Client: The target is an AcrR family DNA-binding transcriptional regulator from Streptomyces.

Target sequence: MPTARESLLKAARAAVHARPWQGVRMVDVAAAAGVSRQTLYNEFGDKAGLGAALMEQCVRGLLRGLEEHLRHDERTSDEEALAAAADWMVIAARGDRLVRASLTGCRCPGVPGPPPDPGSLLAQLRDRAVRTLSGPHGSSDEALPHRCETALRLALSHVVAPAAA

Starting binder: MSRRAEERRRRRFFEFALQKAYTKSPAVFRFFWALKRGDFEKARRIWRRLSPKERREARDIMKEGIRAVA

This is the structural model for those sequences.
């Protein structure tokens, strides 16, 4: 059984994908989650608190998704895995304005909360990539953190300024 | 059809396919990513390891993508 908090976040995420956050009503989110508005306010404080929690969930999902897309077998090089995961990230940002806002640091009117500092998020993504590609023993490749950061910064440039067709 | 028109149709297909695939498993995403790059050996290898559910998802994406760029 999902918790009230989990149900509310699921309902709020569905709502923000259907319409801008400004147009999302807490009464509708609570109803969709099967709980009272009082329960919502107990869990999140207010609409802004729920919005901030959505952004935090988005960032956690991005970090987890990057890790999952970086995992590869022996037939795939680290460079190929990193390229595929970076492309996944660009495509995810195209499909989800919360992901795009998190990566760019730009809050548009429909986004439910302030995005994280983009430099801090990039560092977290880089560190997760290094850890995933290094495995449990650490890396013998001293250039790995630089290669991860370079790939991720290139991906971010495509999010901000998509290549011409 | 001109070579440029074929290239544009191919680009539109893979834009569509990857946009549908990014919410699926990493394997489904990687399948279309390999096809886009022309790495047919890798795409075939991935396909053989896809679950029945993942194969259905990939087939649906292919069919929808073909219709989208027709």
């Amino acid at each position: 059984m999902p918790t009230a908090r989990e149900s509310l976040l699921k309902a709020a995420r569905a709502a923000v994908h259907a319409r801008p956050w400004q147009g999302v009503r807490m009464v509708d989110v609570a109803a969709a989650a099967g709980v009272s508005r009082q329960t919502l306010y107990n869990e999140f404080g207010d609409k802004a608190g729920l919005g901030a929690a959505l952004m935090e969930q988005c960032v956690r999902g991005l970090l987890r998704g990057l890790e999952e897309h970086l995992r590869h077998d022996e037939r795939t090089s680290d460079e190929e895995a990193l390229a595929a995961a970076a492309d996944w990230m660009v495509i995810a940002a195209r499909g989800d304005r919360l992901v795009r806002a998190s990566l760019t640091g730009c809050r548009c009117p429909g986004v439910p909360g302030p995005p994280p500092d983009p430099g801090s998020l990039l560092a977290q993504l880089r560190d997760r990539a290094v850890r995933t590609l290094s495995g449990p023993h650490g890396s013998s490749d001293e250039a790995l953190p630089h290669r991860c950061e370079t790939a991720l910064r290139l991906a971010l440039s495509h999010v901000v300024a998509p290549a011409a067709a | 059809m001109s070579r440029r028109a074929e290239e544009r149709r191919r680009r539109r297909f893979f834009e569509f396919a990857l946009q549908k695939a990014y919410t699926k498993s990493p394997a489904v995403f990687r399948f279309f990513w390999a096809l886009k790059r022309g790495d047919f050996e890798k795409a075939r290898r991935i396909w053989r390891r896809l679950s029945p559910k993942e194969r259905r998802e990939a087939r649906d994406i292919m069919k929808e993508g073909i219709r989208a760029v027709a």

Consultant: Every structure and binding outcome here is a computer prediction, not a measurement.

Client: The first step is Q19H/W33H. Binder Q19 hydrogen bonds to the backbone of target I91, while W33 lies against target E80, A83, A84 and D87 and hydrogen bonds to D87. What happens?

Consultant: Predicted affinity falls sharply, and no reliable bound structure emerges. Histidine may be too small to replace tryptophan, but either substitution could be responsible.

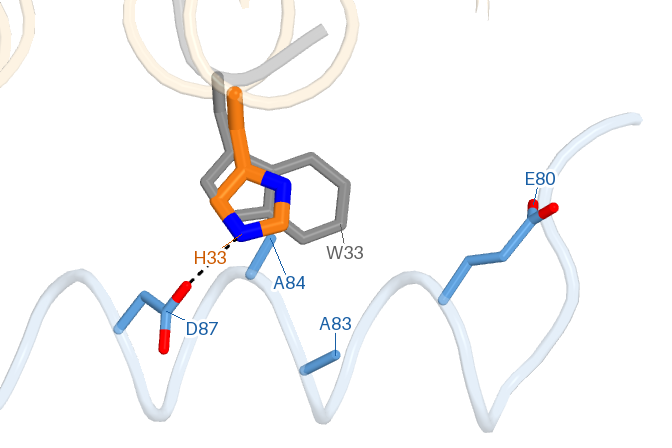
W33H beside target E80, A83, A84 and D87, with the old side chain gray, the new one orange and target residues blue. Throughout, dashed lines are the polar contacts of just the one model drawn; some don't hold up in repeat predictions, and the text doesn't count them.

Client: What about F29I? Binder F29, on helix 2, rests against target H69, W88 and I91.

Consultant: The predicted effect is strongly negative, and the binder can no longer be placed with confidence. Isoleucine is still hydrophobic, so the likely loss is the reach and flat face of the phenyl ring.

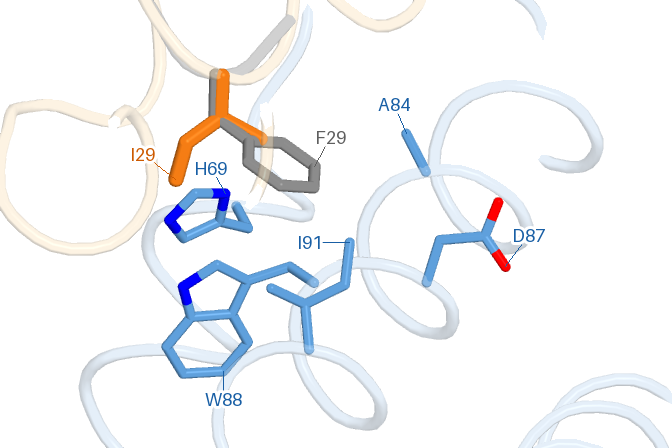
F29I laid onto the earlier pose, near target H69, W88 and I91.

Client: And L18D/F29I? This also replaces L18 on binder helix 1, which touches target I91.

Consultant: Predicted affinity again falls steeply, with no dependable complex to inspect. A charge beside isoleucine is plausibly unfavorable, but F29I is so damaging alone that the cost of L18D is unknown.

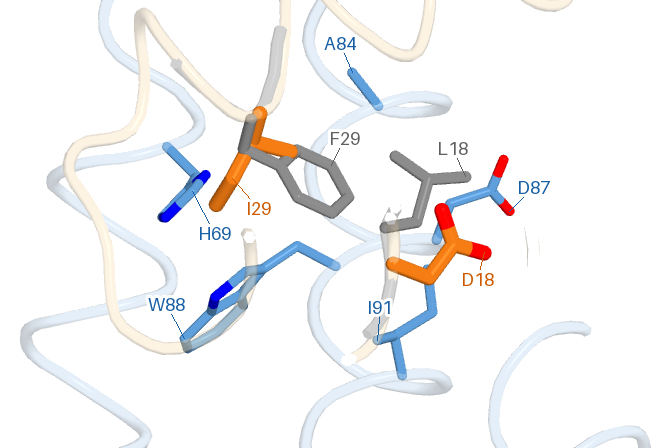
L18D/F29I overlaid on the earlier pose, with target H69, W88 and I91.

Client: How does W33F fare, changing only the binder tryptophan that spans target E80 to D87?

Consultant: It has a large negative predicted effect, and the binding arrangement becomes uncertain. Phenylalanine is smaller and has no ring NH to donate to target D87, so being aromatic is apparently not enough.

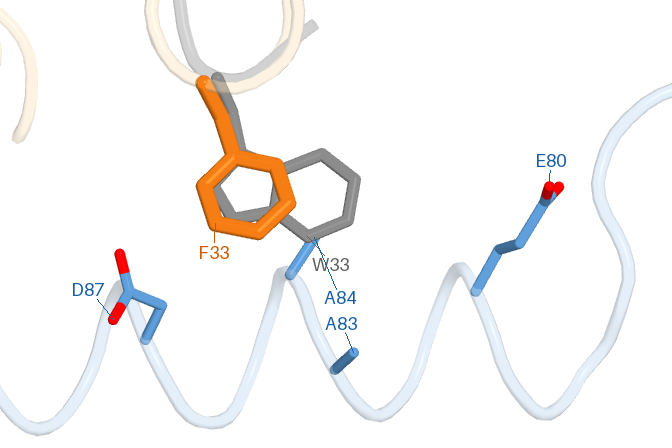
W33F with target E80, A83, A84 and D87.

Client: Next is Q19Y, replacing the helix 1 glutamine that bonds to the backbone of target I91.

Consultant: Predicted affinity falls a long way, leaving no trustworthy view of the contacts. A bulky, rigid tyrosine probably cannot put a hydrogen bond donor where the slender glutamine does.

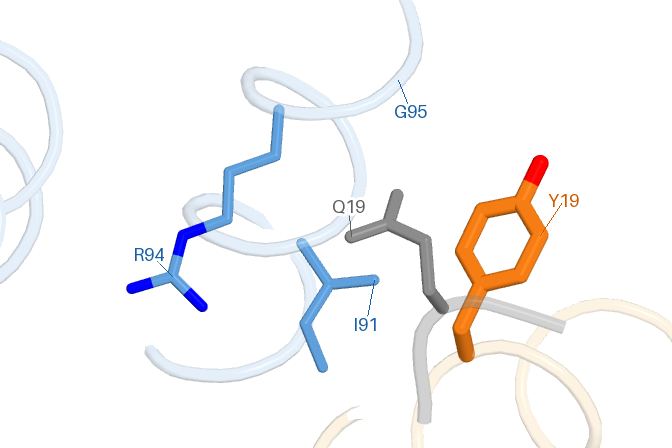
Q19Y near target I91, R94 and G95.

Client: What of P26S/F29Y? Binder P26 sits against target E68 and H69, and F29 against H69, W88 and I91.

Consultant: The predicted effect is heavily negative, and no convincing complex forms. Tyrosine keeps the ring but may bury a hydroxyl without a partner. The serine could also contribute.

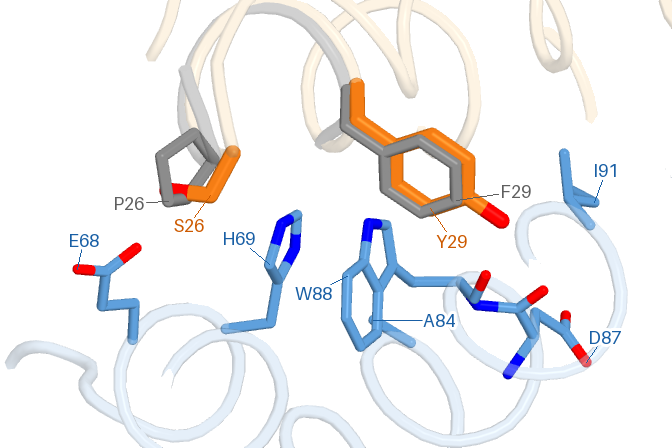
P26S/F29Y placed on the earlier pose, near target E68, H69, W88 and I91.

Client: Then W33Y/R45A. Binder W33 bonds to target D87, and R45, on helix 3, touches the similarly charged target R75.

Consultant: A steep fall in predicted affinity follows, with the binder's position unresolved. Any relief of repulsion is apparently outweighed, perhaps because tyrosine cannot match tryptophan's shape and bonding geometry. R45A cannot be judged separately.

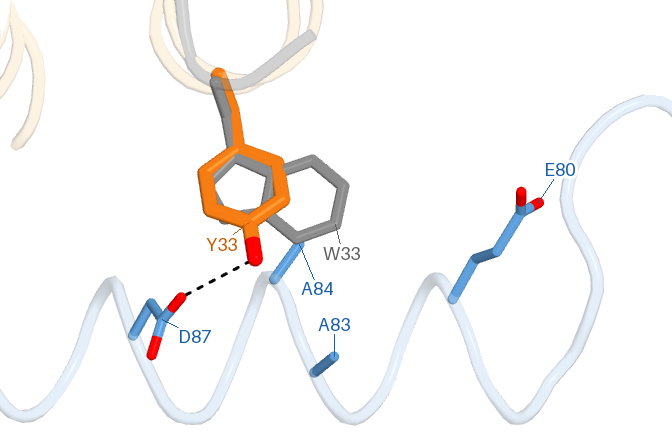
W33Y beside target E80, A83, A84 and D87.

Client: What does Y22N do? On helix 1, binder Y22 covers target I91, A92 and G95. Its backbone bonds to target W88, and its hydroxyl to the G95 backbone.

Consultant: Predicted affinity falls. N22 bonds to target W88 and touches I91, but loses A92 and G95, and binder Q19 loses its hydrogen bond too. The ring seems both to cover this patch and to help seat its neighbor.

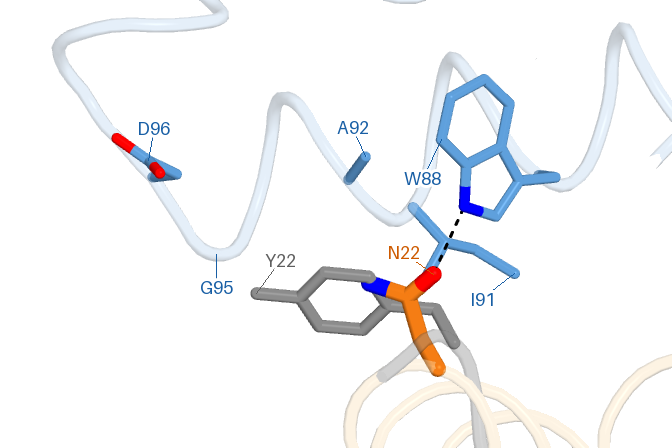
Y22N with target W88, I91, A92 and G95.

Client: How about L18M/R49Q? Binder L18 contacts target I91, and R49, on helix 3, forms a salt bridge with target D73.

Consultant: The predicted effect is about neutral, so the starting sequence remains the working design. M18 still meets target I91, Q49 has no lasting contact, and binder R30 leaves target A84. Unless the substitutions offset each other, methionine is an adequate hydrophobic replacement and that salt bridge matters little.

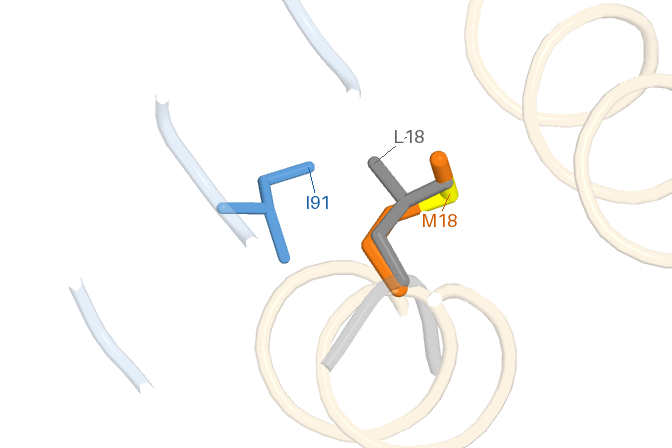
L18M next to target I91.

Client: The next step is P26H/F29T, at the binder positions that meet target E68 and H69, and H69, W88 and I91, respectively.

Consultant: Predicted affinity falls greatly, and there is no credible bound arrangement. Threonine probably leaves the ring's space unfilled, while histidine may crowd the target helix. Their shares cannot be separated.

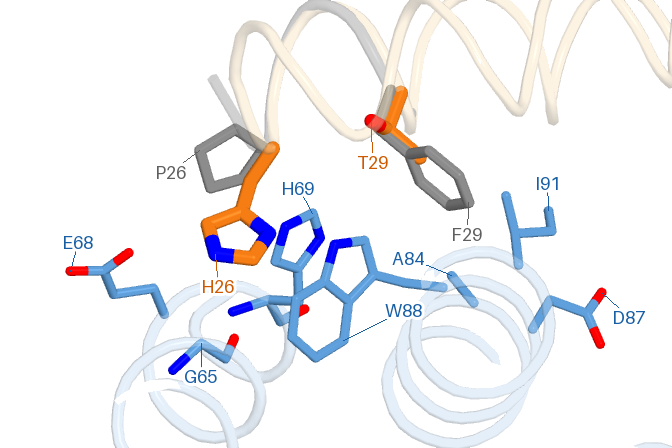
P26H/F29T superimposed on the earlier pose, near target E68, H69, W88 and I91.

Client: And F29V alone, facing the same target H69, W88 and I91?

Consultant: The predicted effect is very negative, with the complex too uncertain to describe. Like isoleucine and threonine, valine branches near the backbone, which suits a helix less well, and it presumably cannot reach across these residues.

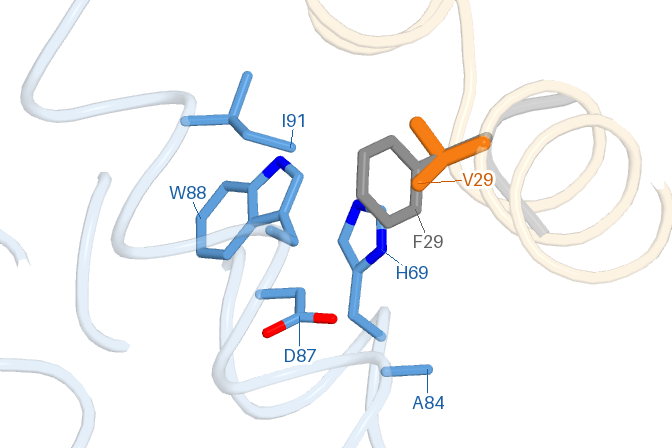
F29V set on the earlier pose, beside target H69, W88 and I91.

Client: What about R30K? Binder R30, on helix 2, hydrogen bonds to the backbones of target H69 and R71 and leans on A84.

Consultant: Predicted affinity rises, and R30K enters the working design. K30 keeps both backbone bonds and rests on target H69 in place of A84. Its compact charged tip may fit those carbonyls better than arginine's broad one.

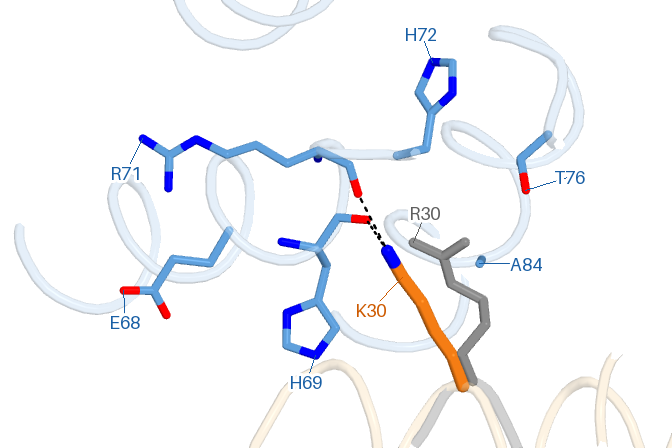
R30K among target H69, R71 and A84.

Client: Now D60E, on binder helix 4, where the aspartate has no persistent contact with the target.

Consultant: Predicted affinity is essentially unchanged, and the substitution is not kept. E60 finds no partner either. Binder R49 loses its salt bridge to target D73, again suggesting that this pair contributes little.

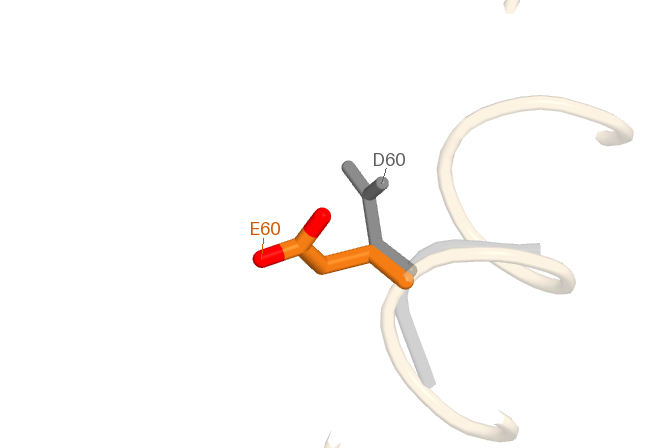
D60E, with no target residue near enough to draw.

Client: What does W33F do with K30 present? It again replaces the binder ring lying along target E80, A83, A84 and D87.

Consultant: Predicted affinity falls far below that of the working design, and no reliable placement is found. The lysine evidently cannot make up for losing tryptophan's surface and hydrogen bond.

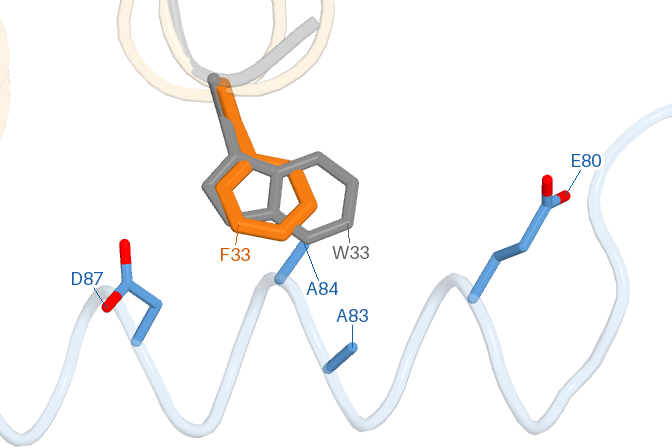
W33F facing target E80, A83, A84 and D87.

Client: Next comes P26A/G38K. Binder P26 touches target E68 and H69, while G38 lies in a loop without a regular target partner.

Consultant: The predicted effect is strongly positive, and both substitutions join the working design. A26 touches the same two residues and K38 makes no stable contact, so their contacts do not explain the gain. Alanine might let helix 2 settle better, or lysine might alter the loop or complement the acidic target surface. Neither can be credited alone.

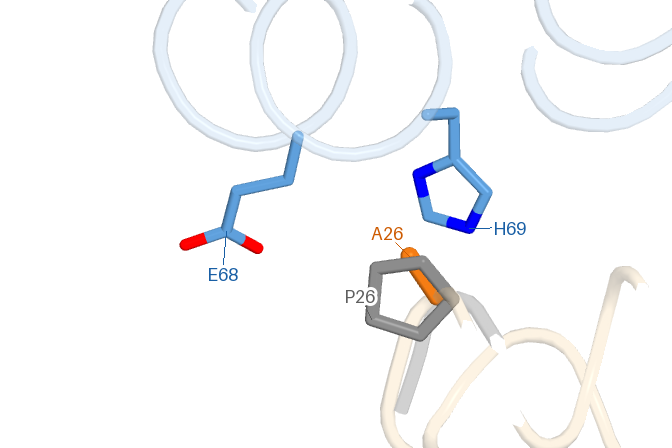
P26A against target E68 and H69.

Client: And Y22W/K30M? Binder Y22 bonds to target W88 and G95 and covers I91 and A92, while K30 bonds to the target backbone at H69 and R71.

Consultant: There is a large fall in predicted affinity. W22 keeps the packing and the W88 bond and reaches target D96, but lacks the G95 bond. M30 only touches target A84, and binder Q19 loses its bond to I91. Losing these bonds to the target backbone probably matters, though the blame cannot be divided.

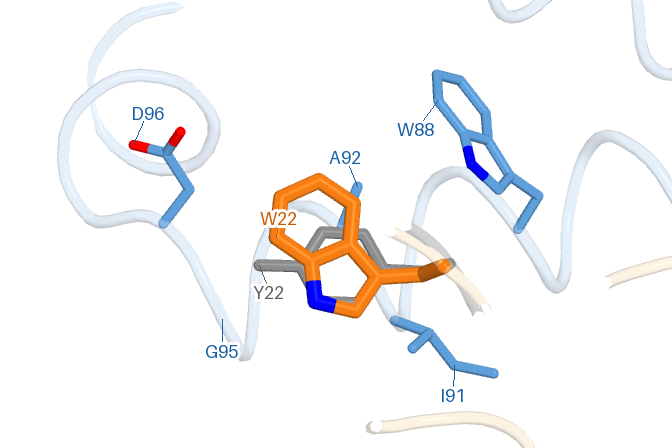
Y22W near target W88, I91, A92, G95 and D96.

Client: What about Y22L alone, replacing that same binder ring and its hydroxyl bond to target G95?

Consultant: The predicted effect is severely negative. L22 contacts target W88, I91 and A92 but makes neither of tyrosine's hydrogen bonds. Binder Q19 loses its bond, and a salt bridge that the working design makes between binder R37 and target E80 also goes. Hydrophobic contact alone appears insufficient here.

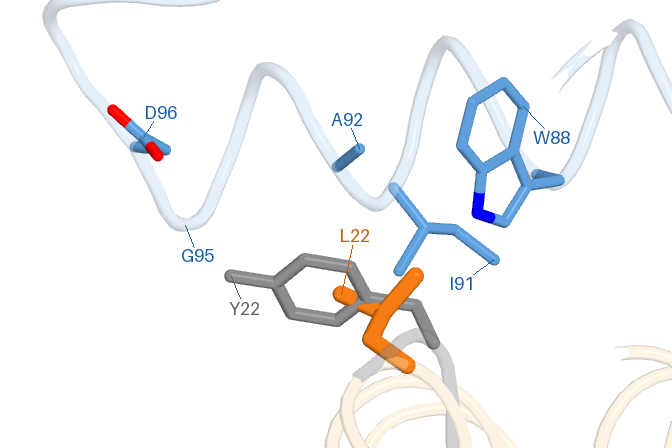
Y22L beside target W88, I91, A92 and G95.

Client: How does D39N fare? Binder D39 sits in a loop close to target E80, another negative charge.

Consultant: Predicted affinity holds about level, so the working design keeps D39. N39 only grazes target E80, and binder R37 loses its salt bridge there. Reduced repulsion and lost attraction may cancel.

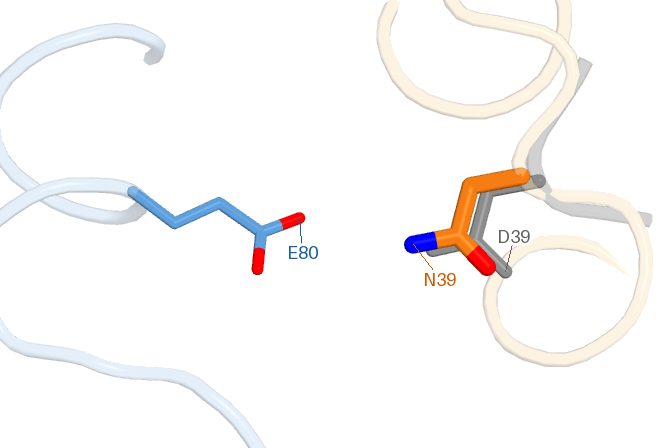
D39N near target E80.

Client: Which design is best overall, and what does this target want from a binder?

Consultant: The best carries P26A/R30K/G38K, with predicted affinity far above that of the start.

Its sequence is: MSRRAEERRRRRFFEFALQKAYTKSAAVFKFFWALKRKDFEKARRIWRRLSPKERREARDIMKEGIRAVA

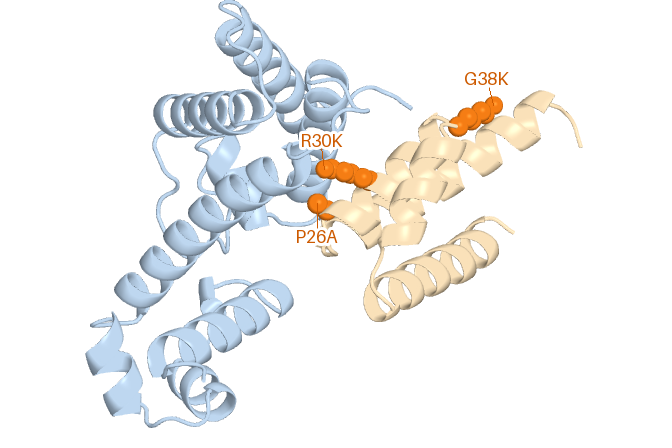
The whole final complex, with the target pale blue, the binder pale orange and the P26A/R30K/G38K side chains as orange spheres.

Consultant: The predictions favor three aromatic anchors on the binder. Tyrosine at 22 covers target I91, A92 and G95 and hydrogen bonds to W88 and G95. Phenylalanine at 29 fits against target H69, W88 and I91. Tryptophan at 33 lies over target E80, A83 and A84 and bonds to D87.

They also favor donors to the target backbone: glutamine at 19 for I91, and lysine over arginine at 30 for H69 and R71. Alanine at 26 and lysine at 38 are supported only as a pair. Binder R37 and K42 form salt bridges with target E80, though no substitution tests them directly, and position 18 appears to accept leucine or methionine.

The predictions argue against branched side chains at 29, smaller rings at 33, tyrosine at 19, and replacements at 22 that give up the bond to target G95. The substitutions tried at binder positions 39, 49 and 60 make little predicted difference.